The target is a DUF4265 domain-containing protein from the bacterial family Micromonosporaceae, and the binder is a nanobody.

Target sequence: MHYVHVEAVRWIDEDWPGWVEVHLNEADGTVVSLIDKVPVFDDADRLAPGVEFPVGLEFPCDVLEWARDQVGNRLAVIRLHFSVEDENGRTIFTVGASTLTSRP

Starting nanobody: EVQLVESGGGLVQAGGSLRLSCAASGFIGNIEFTTWYRQAPGKEREWVAAITFYDLIKYADSVKGRFTISRDNSKNTVYLQMNSLKPEDTAVYYCNVERKVSRGKYIDYWGQGTQVTVSS

Structure prediction before any mutation:
């Protein structure tokens, strides 16, 4: 199972279950905004009222393809799990491989 | 169609215990979480405890340490064990399931509620 590092950056709504804006950084420097309910993003109870942003999170994804940039750094084309989308309906992003982790 | 049936409410003396059940029937989607809410007469409905599809458990401050939420996936049932009950816990308790369907859209399923009355 692959996970991509993302950051929660602000509350949209703190009332239970909560809505949060999460940022995903693409390899080209694009900052992607993802907005959804807290239970979708928070697998480890890191988002509680009064928390200081940004909050690092690990979000599940599928790696569709591996690639390299001109310098030789590894990139990954990933699909986010749980139907999480940016404002334009995108679910597929290109990230640096260093932003990914694997869990058993 | 998803149906939720609460049970386990009743009358109990302060300091006593009750165990509520929320049994789900029908298909429950991949991305969902269950929340117990309660509503006392003249008050707004408030969340009490929740369990997510990650099995993360959350409690409202007013019940933390006294209530325990749990799930039995083999029975499609979520439980709320309520201990050290106080008169202010008196309310109708509702089970809610939220299921994600698309782009920040959710469907809410509600049970009919079960009355809990705590006498002093």
């Amino acid at each position: 199972m692959h996970y991509v590092h993302v950051e929660a950056v602000r509350w949209i709504d703190e009332d239970w279950p909560g809505w949060v804006e999460v940022h995903l950084n693409e390899a080209d420097g694009t900052v992607v905004s993802l907005i959804d309910k807290v239970p979708v993003f928070d697998d480890a109870d890191r988002l509680a009222p009064g928390v200081e942003f940004p909050v690092g999170l690990e979000f599940p994804c599928d790696v569709l393809e591996w690639a390299r940039d001109q310098v030789g750094n590894r990139l990954a084309v990933i699909r986010l799990h749980f139907s999480v989308e940016d404002e334009n309906g995108r679910t597929i992003f290109t990230v640096g491989a260093s932003t990914l982790t694997s869990r058993p | 169609e998803v149906q939720l049936v609460e049970s386990g409410g009743g009358l109990v003396q302060a300091g006593g215990s009750l165990r509520l059940s929320c049994a789900a029937s029908g298909f429950i989607g991949n991305i969902e979480f269950t929340t117990w809410y309660r509503q006392a007469p003249g008050k707004e409905r408030e969340w009490v405890a929740a369990i997510t599809f990650y099995d993360l458990i959350k409690y409202a401050d007013s019940v933390k340490g006294r209530f325990t939420i749990s799930r039995d996936n083999s029975k499609n049932t979520v439980y709320l064990q309520m201990n050290s009950l106080k008169p202010e816990d008196t309310a109708v308790y509702y089970c809610n399931v939220e299921r994600k369907v698309s782009r920040g859209k959710y469907i809410d399923y509600w049970g009919q509620g079960t009355q809990v009355t705590v006498s002093s």

Residues are numbered sequentially along each chain, not by an antibody scheme. The site on the target includes W16, P17 and W19, a strand carrying D36 and K37, a short helix from P39 to F41, an acidic loop from D42 to D45, and a loop from H81 to E87. Nothing here has been made or tested; every structure and every effect on binding is a prediction.

Each mutant is built on the incumbent, the best design so far, and compared with it. Substitutions always belong to the nanobody, whose binding loops are CDR1, CDR2 and CDR3.

## Mutant 1

What do F33V in CDR1 and Y54M in CDR2 do?

Result: The predicted effect is strongly negative, and the starting design stays. Binder F33 lies against target P17, K37 and P39, while Y54 hydrogen-bonds to the backbone of target V40 and touches D42, D43 and F82. The mutant has no reliable pose. Methionine lacks tyrosine's ring and hydroxyl, a plausible cost, but either substitution could be responsible.

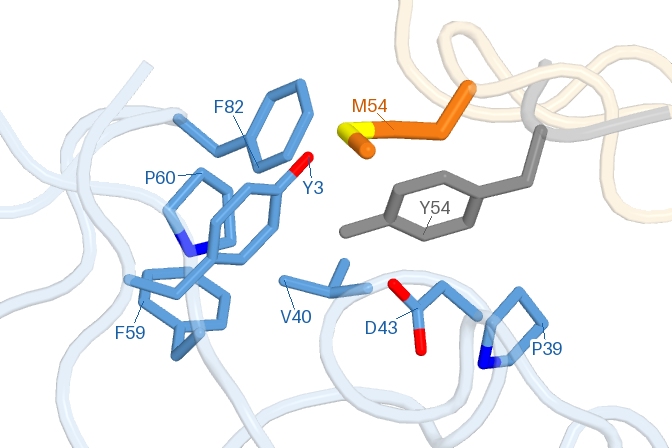
Y54M near target P39, V40, D43 and F82, with the old side chain gray, the new one orange and target residues blue. The close-ups each come from a single predicted structure, whose polar contacts are dashed; a bond that most other predictions lack is treated as absent in the text.

## Mutant 2

How does F33D fare with A50V in CDR2?

Result: This pair is expected to hurt badly, and no dependable pose emerges. Aspartate would bring a charge up to target P17 and P39, and valine would add bulk where binder A50 meets target W16. Either might spoil the fit.

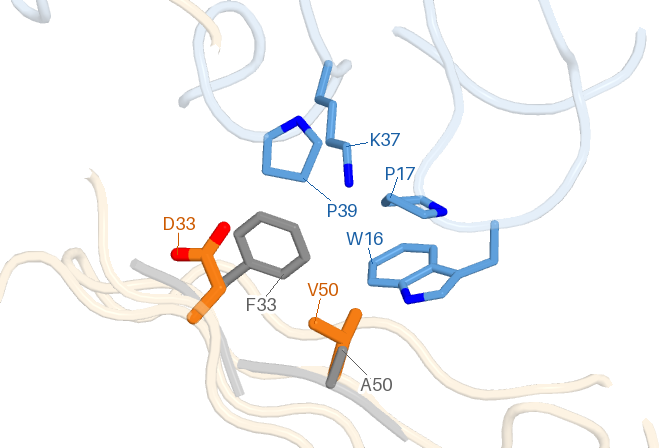
F33D and A50V laid onto the earlier pose, beside target W16, P17, K37 and P39.

## Mutant 3

What follows from E32L in CDR1 and Y106P in CDR3?

Result: A predicted gain makes this the incumbent. Binder E32 has no lasting contact, whereas L32 rests on target F82. P106 gives up the tyrosine's hydrogen bond to target D36 and its packing on W19 and K37. Trading a charge for a hydrophobic side chain beside F82 is the likelier benefit, though the substitutions are not separated.

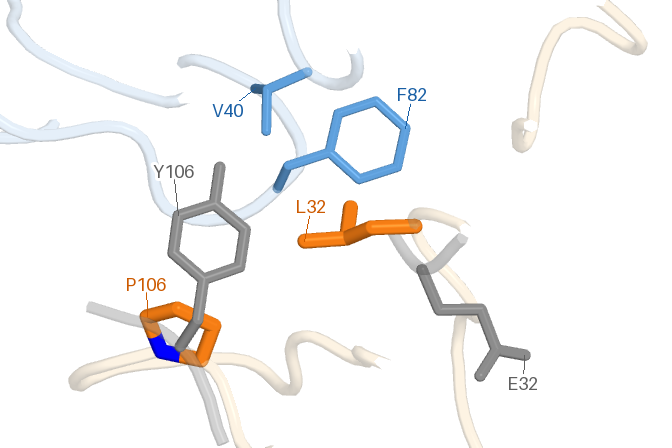
E32L and Y106P near target V40 and F82, with the old binder laid onto the new pose.

## Mutant 4

What happens with L32Y and Y54P?

Result: The prediction is a large loss, with no trustworthy pose. Tyrosine may be too bulky for leucine's place against target F82. Proline constrains the CDR2 backbone and cannot supply the side-chain hydrogen bond to target V40. Mutant 3 remains the incumbent.

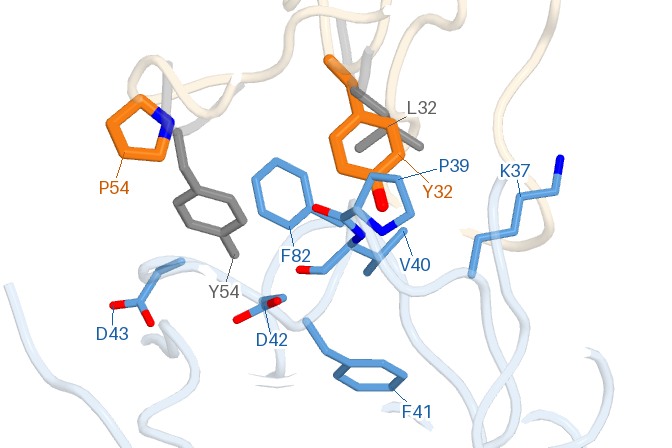
L32Y and Y54P laid onto the earlier pose, near target P39, V40, D43 and F82.

## Mutant 5

What about T35P in CDR1 with F53D in CDR2?

Result: Both are dropped, since the predicted effect is sharply negative and the pose is uncertain. Binder T35 hydrogen-bonds to target W16, and F53 leans on target F82. Proline may distort the strand at position 35, while aspartate is a poor partner for a nonpolar ring.

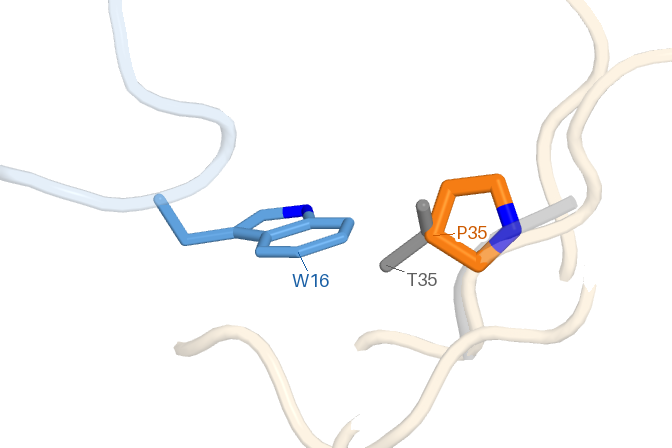
T35P laid onto the earlier pose, next to target W16.

## Mutant 6

What comes of F33M together with P106Y, which restores the original tyrosine?

Result: The pair is expected to help and becomes the incumbent, carrying E32L and F33M relative to the start. Binder M33 keeps the contacts with target W16, P17 and P39 but leaves K37, and L32 now reaches target K37 and P39. Y106 again hydrogen-bonds to target D36. Binder Y37 takes over from T35 in bonding to target W16. The flexible methionine, the restored tyrosine or both may account for the gain.

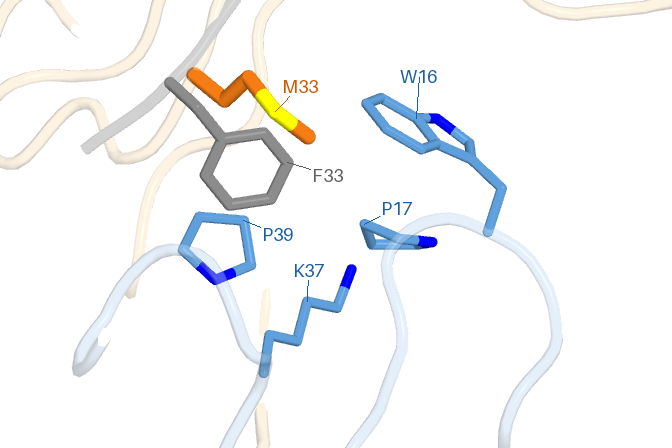
F33M among target W16, P17, K37 and P39.

## Mutant 7

How do Y54L and Y106G compare with the incumbent?

Result: They bring a predicted loss. Binder L54 touches only target D43, losing the hydrogen bond to V40, and G106 lets go of target D36 and K37. New packing by neighboring CDR2 residues apparently cannot replace these tyrosines.

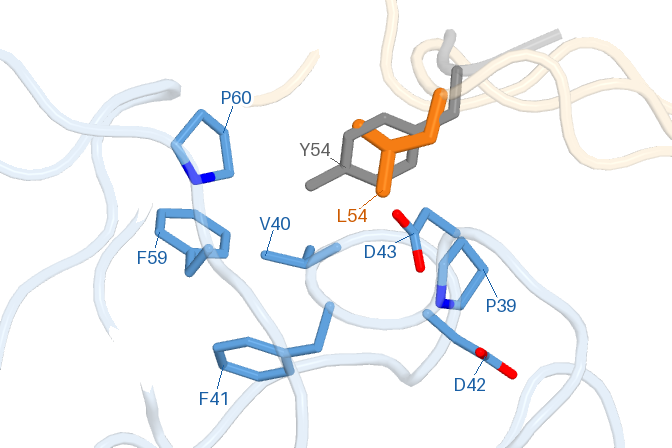
Y54L beside target V40, D42 and D43.

## Mutant 8

What is the effect of L32R in CDR1 and L56V in CDR2?

Result: The predicted effect is negative. Binder R32 forms a salt bridge with target D36 but abandons leucine's contacts with K37, P39, V40 and F82. V56 touches target D43 instead of A44 and D45. The pose shifts, and binder M33 comes off target W16 and P17. The new charge pair seems not to repay the lost packing.

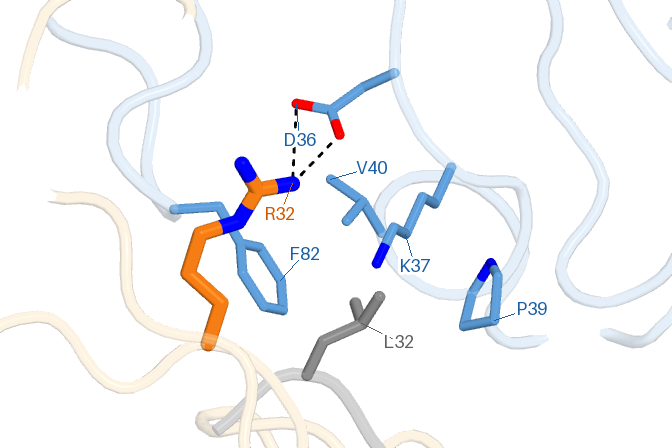
L32R with target D36, K37, P39, V40 and F82.

## Mutant 9

Where do N30F in CDR1 and L56H lead?

Result: They lead to a heavy predicted loss. Binder F30 settles on target F82, which N30 only grazes, but L32 and K100 lose their packing on that ring, perhaps displaced. H56 exchanges target A44 and D45 for D43. Mutant 6 stays in place.

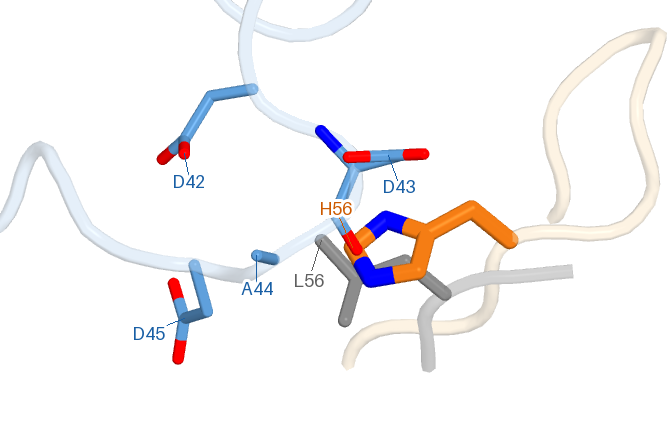
L56H by the target loop from D42 to D45.

## Mutant 10

What do N30K and, in CDR3, R103K do?

Result: The predicted effect is neutral, so neither is kept. Binder K30 contacts target F82. Compared with arginine, K103 loses target E87 and the backbone bond to E85, but still packs on E85 and bonds to the D86 backbone. Keeping a positive charge by this acidic stretch may make the swap easy.

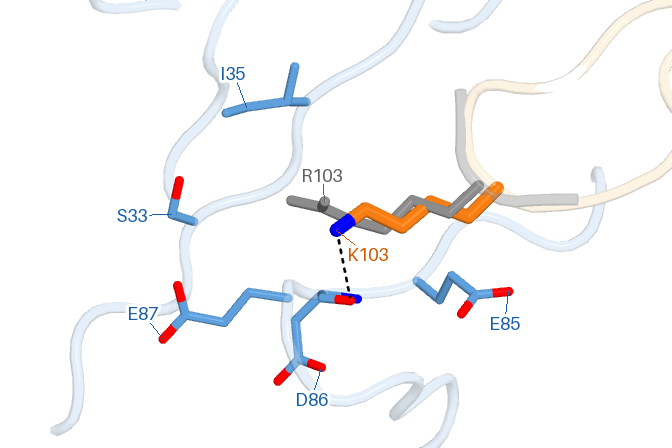
R103K near target E85, D86 and E87.

## Mutant 11

How does the design respond to L32F and L56W?

Result: These substitutions are expected to hurt. Binder F32 keeps target P39 and V40 but loses K37 and F82. W56 leaves target A44 and D45 for W16, P39, D43 and the D42 backbone, while binder M33 and Y37 lose hold of W16. The larger rings may disturb their neighbors more than they contribute.

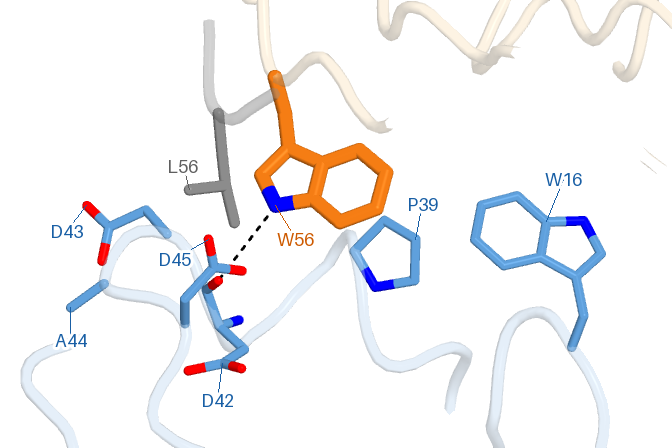
L56W amid target W16, P39 and D42 to D45.

## Mutant 12

What happens with M33A and R103G?

Result: Essentially no change is predicted, and the incumbent stands. Binder A33 only brushes target W16. G103 loses target E85 to E87 but makes a backbone-to-backbone hydrogen bond with S83. Added packing, including binder T52 on target P39, may compensate. Neither long side chain appears essential, nor does the charge at 103.

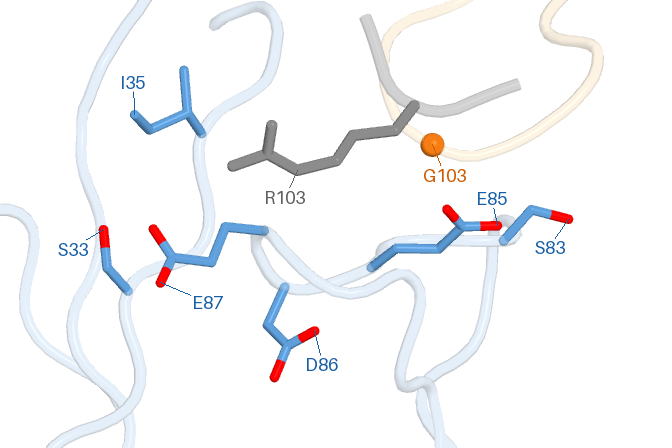
R103G near target S83, E85, D86 and E87.

## Mutant 13

What about T52M in CDR2 with E98Y in CDR3?

Result: A large loss is predicted. Binder M52 meets target P39 more fully than threonine does, but Y98 merely lies against target K37, where E98 forms a salt bridge. Binder L32 also loses that lysine. The missing charge pair is a likely cause, although crowding by methionine cannot be excluded.

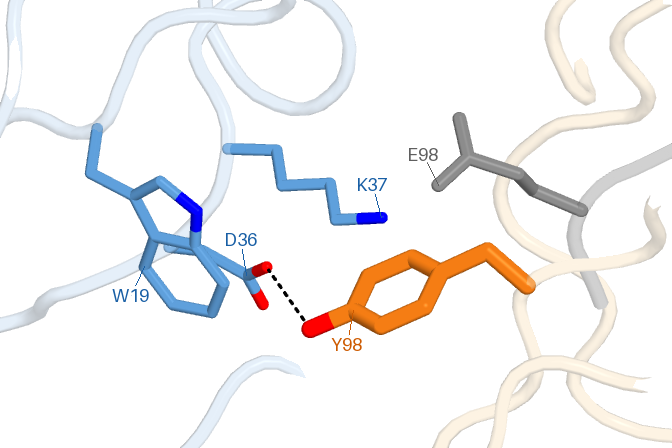
E98Y beside target W19, D36 and K37.

## Mutant 14

How do L56N and Y106W fare?

Result: The predicted effect is strongly negative. Binder N56 trades packing on target A44 and D45 for hydrogen bonds to the D42 and D43 backbone. W106 keeps target D36 and K37 and adds V40. Binder L32 loses target K37, and binder Y37 loses target W16, but the contacts do not clearly explain so steep a drop.

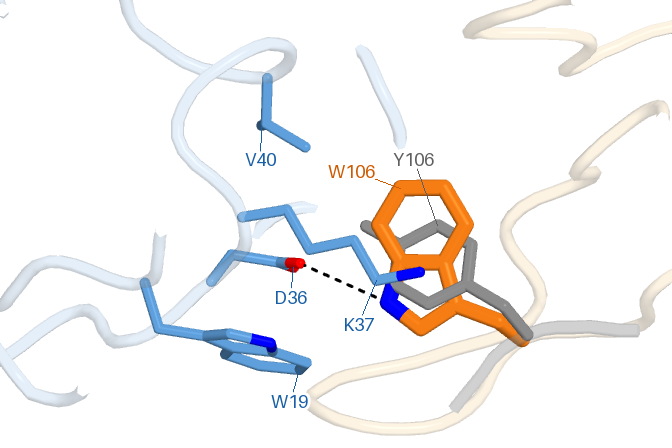
Y106W with target W19, D36, K37 and V40.

## Mutant 15

What follows from Y54G and R103S?

Result: The outcome is a predicted loss. Binder G54 retains none of the tyrosine's hold on target V40, D42 and D43, and S103 hardly reaches target E85. Since mutants 10 and 12 tolerate replacing R103, the missing tyrosine is the stronger suspect.

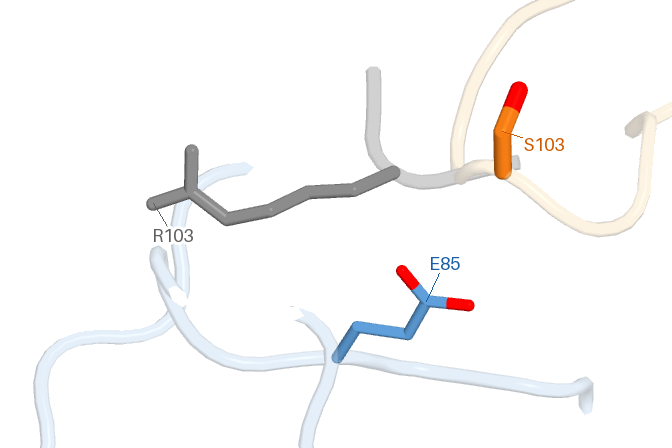
R103S near target E85, with the old binder laid onto the new pose.

## Mutant 16

What do I31L in CDR1 and F53W in CDR2 do?

Result: The predicted effect is positive, and this mutant becomes the incumbent. Binder W53 keeps target F82, adds packing on V40 and hydrogen-bonds to the backbone at P39 and V40. Binder Y54 also gains target F41. L31, like isoleucine, only skims target F82. Tryptophan's larger ring and its NH donor probably explain the gain, though F53W is not tried alone.

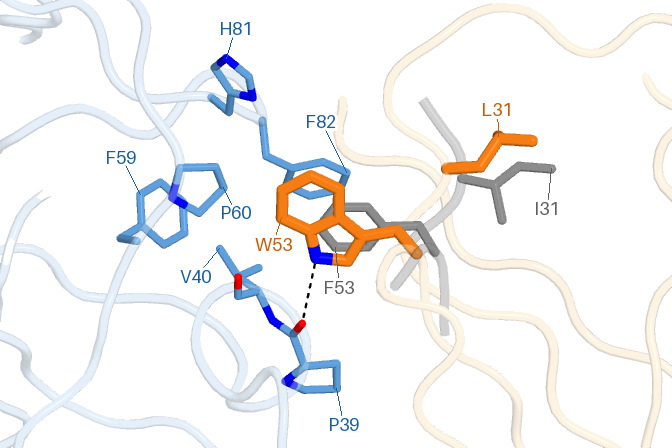
F53W and I31L near target P39, V40 and F82.

## Mutant 17

What comes of Y54G with K58H, both in CDR2?

Result: The pair is expected to hurt and is not kept. Binder G54 loses the hydrogen bond to target V40 and nearly all contact from V40 to D43. Histidine, shorter than lysine and mostly uncharged, gives up K58's salt bridge with target D45 and its packing on W16. Both losses probably contribute.

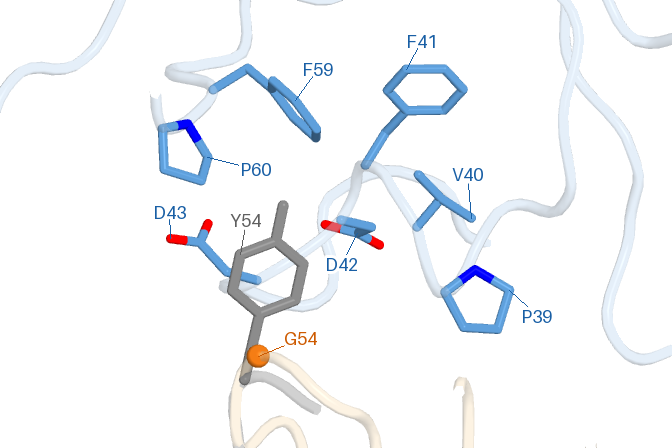
Y54G beside target V40, F41, D42 and D43.

## What the predictions favor

The best design is mutant 16, carrying I31L, E32L, F33M and F53W. It has a confidently modelled interface and a large predicted gain over the start.

Final nanobody: EVQLVESGGGLVQAGGSLRLSCAASGFIGNLLMTTWYRQAPGKEREWVAAITWYDLIKYADSVKGRFTISRDNSKNTVYLQMNSLKPEDTAVYYCNVERKVSRGKYIDYWGQGTQVTVSS

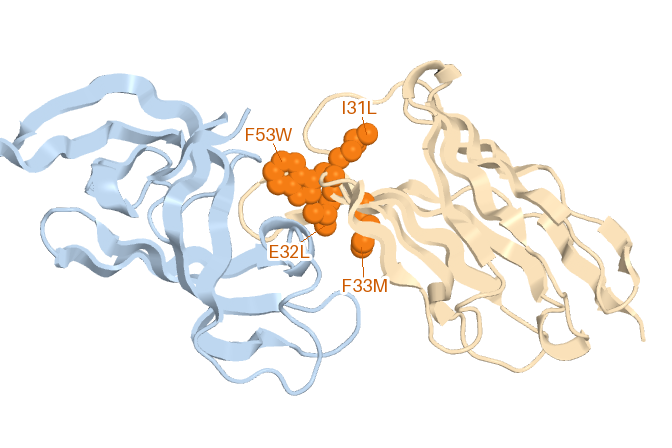
The final complex, with the target pale blue, the binder pale orange and side chains that differ from the start as orange spheres.

Because substitutions come in pairs, single-position preferences are inferences. The predictions favor covering the nonpolar patch of target P39, V40 and F82 with binder L32 and W53, and keeping Y54 beside them. Those aromatic side chains combine packing with hydrogen bonds to the target backbone, and every mutant replacing Y54 is a predicted loss. The same is true of replacing L56, which seems well sized for target A44 and D45.

Target W16 is enclosed by binder M33, Y37, W47, A50 and K58. Around this core, the predictions favor complementary charges: binder K58 with target D45, E98 with target K37, and K100, never varied, with target D36. Tyrosine at binder position 106 suits target D36 and K37, although one improved mutant does without it. Position 103 looks permissive, and position 33 accepts alanine in one pairing.

The predictions discourage aspartate at binder positions 33 and 53, arginine or an aromatic ring in place of L32, proline at 35 or 54, and giving up the salt bridges at 58 and 98. They also discourage adding bulk that wins a new contact while pushing neighbors off target W16 or F82.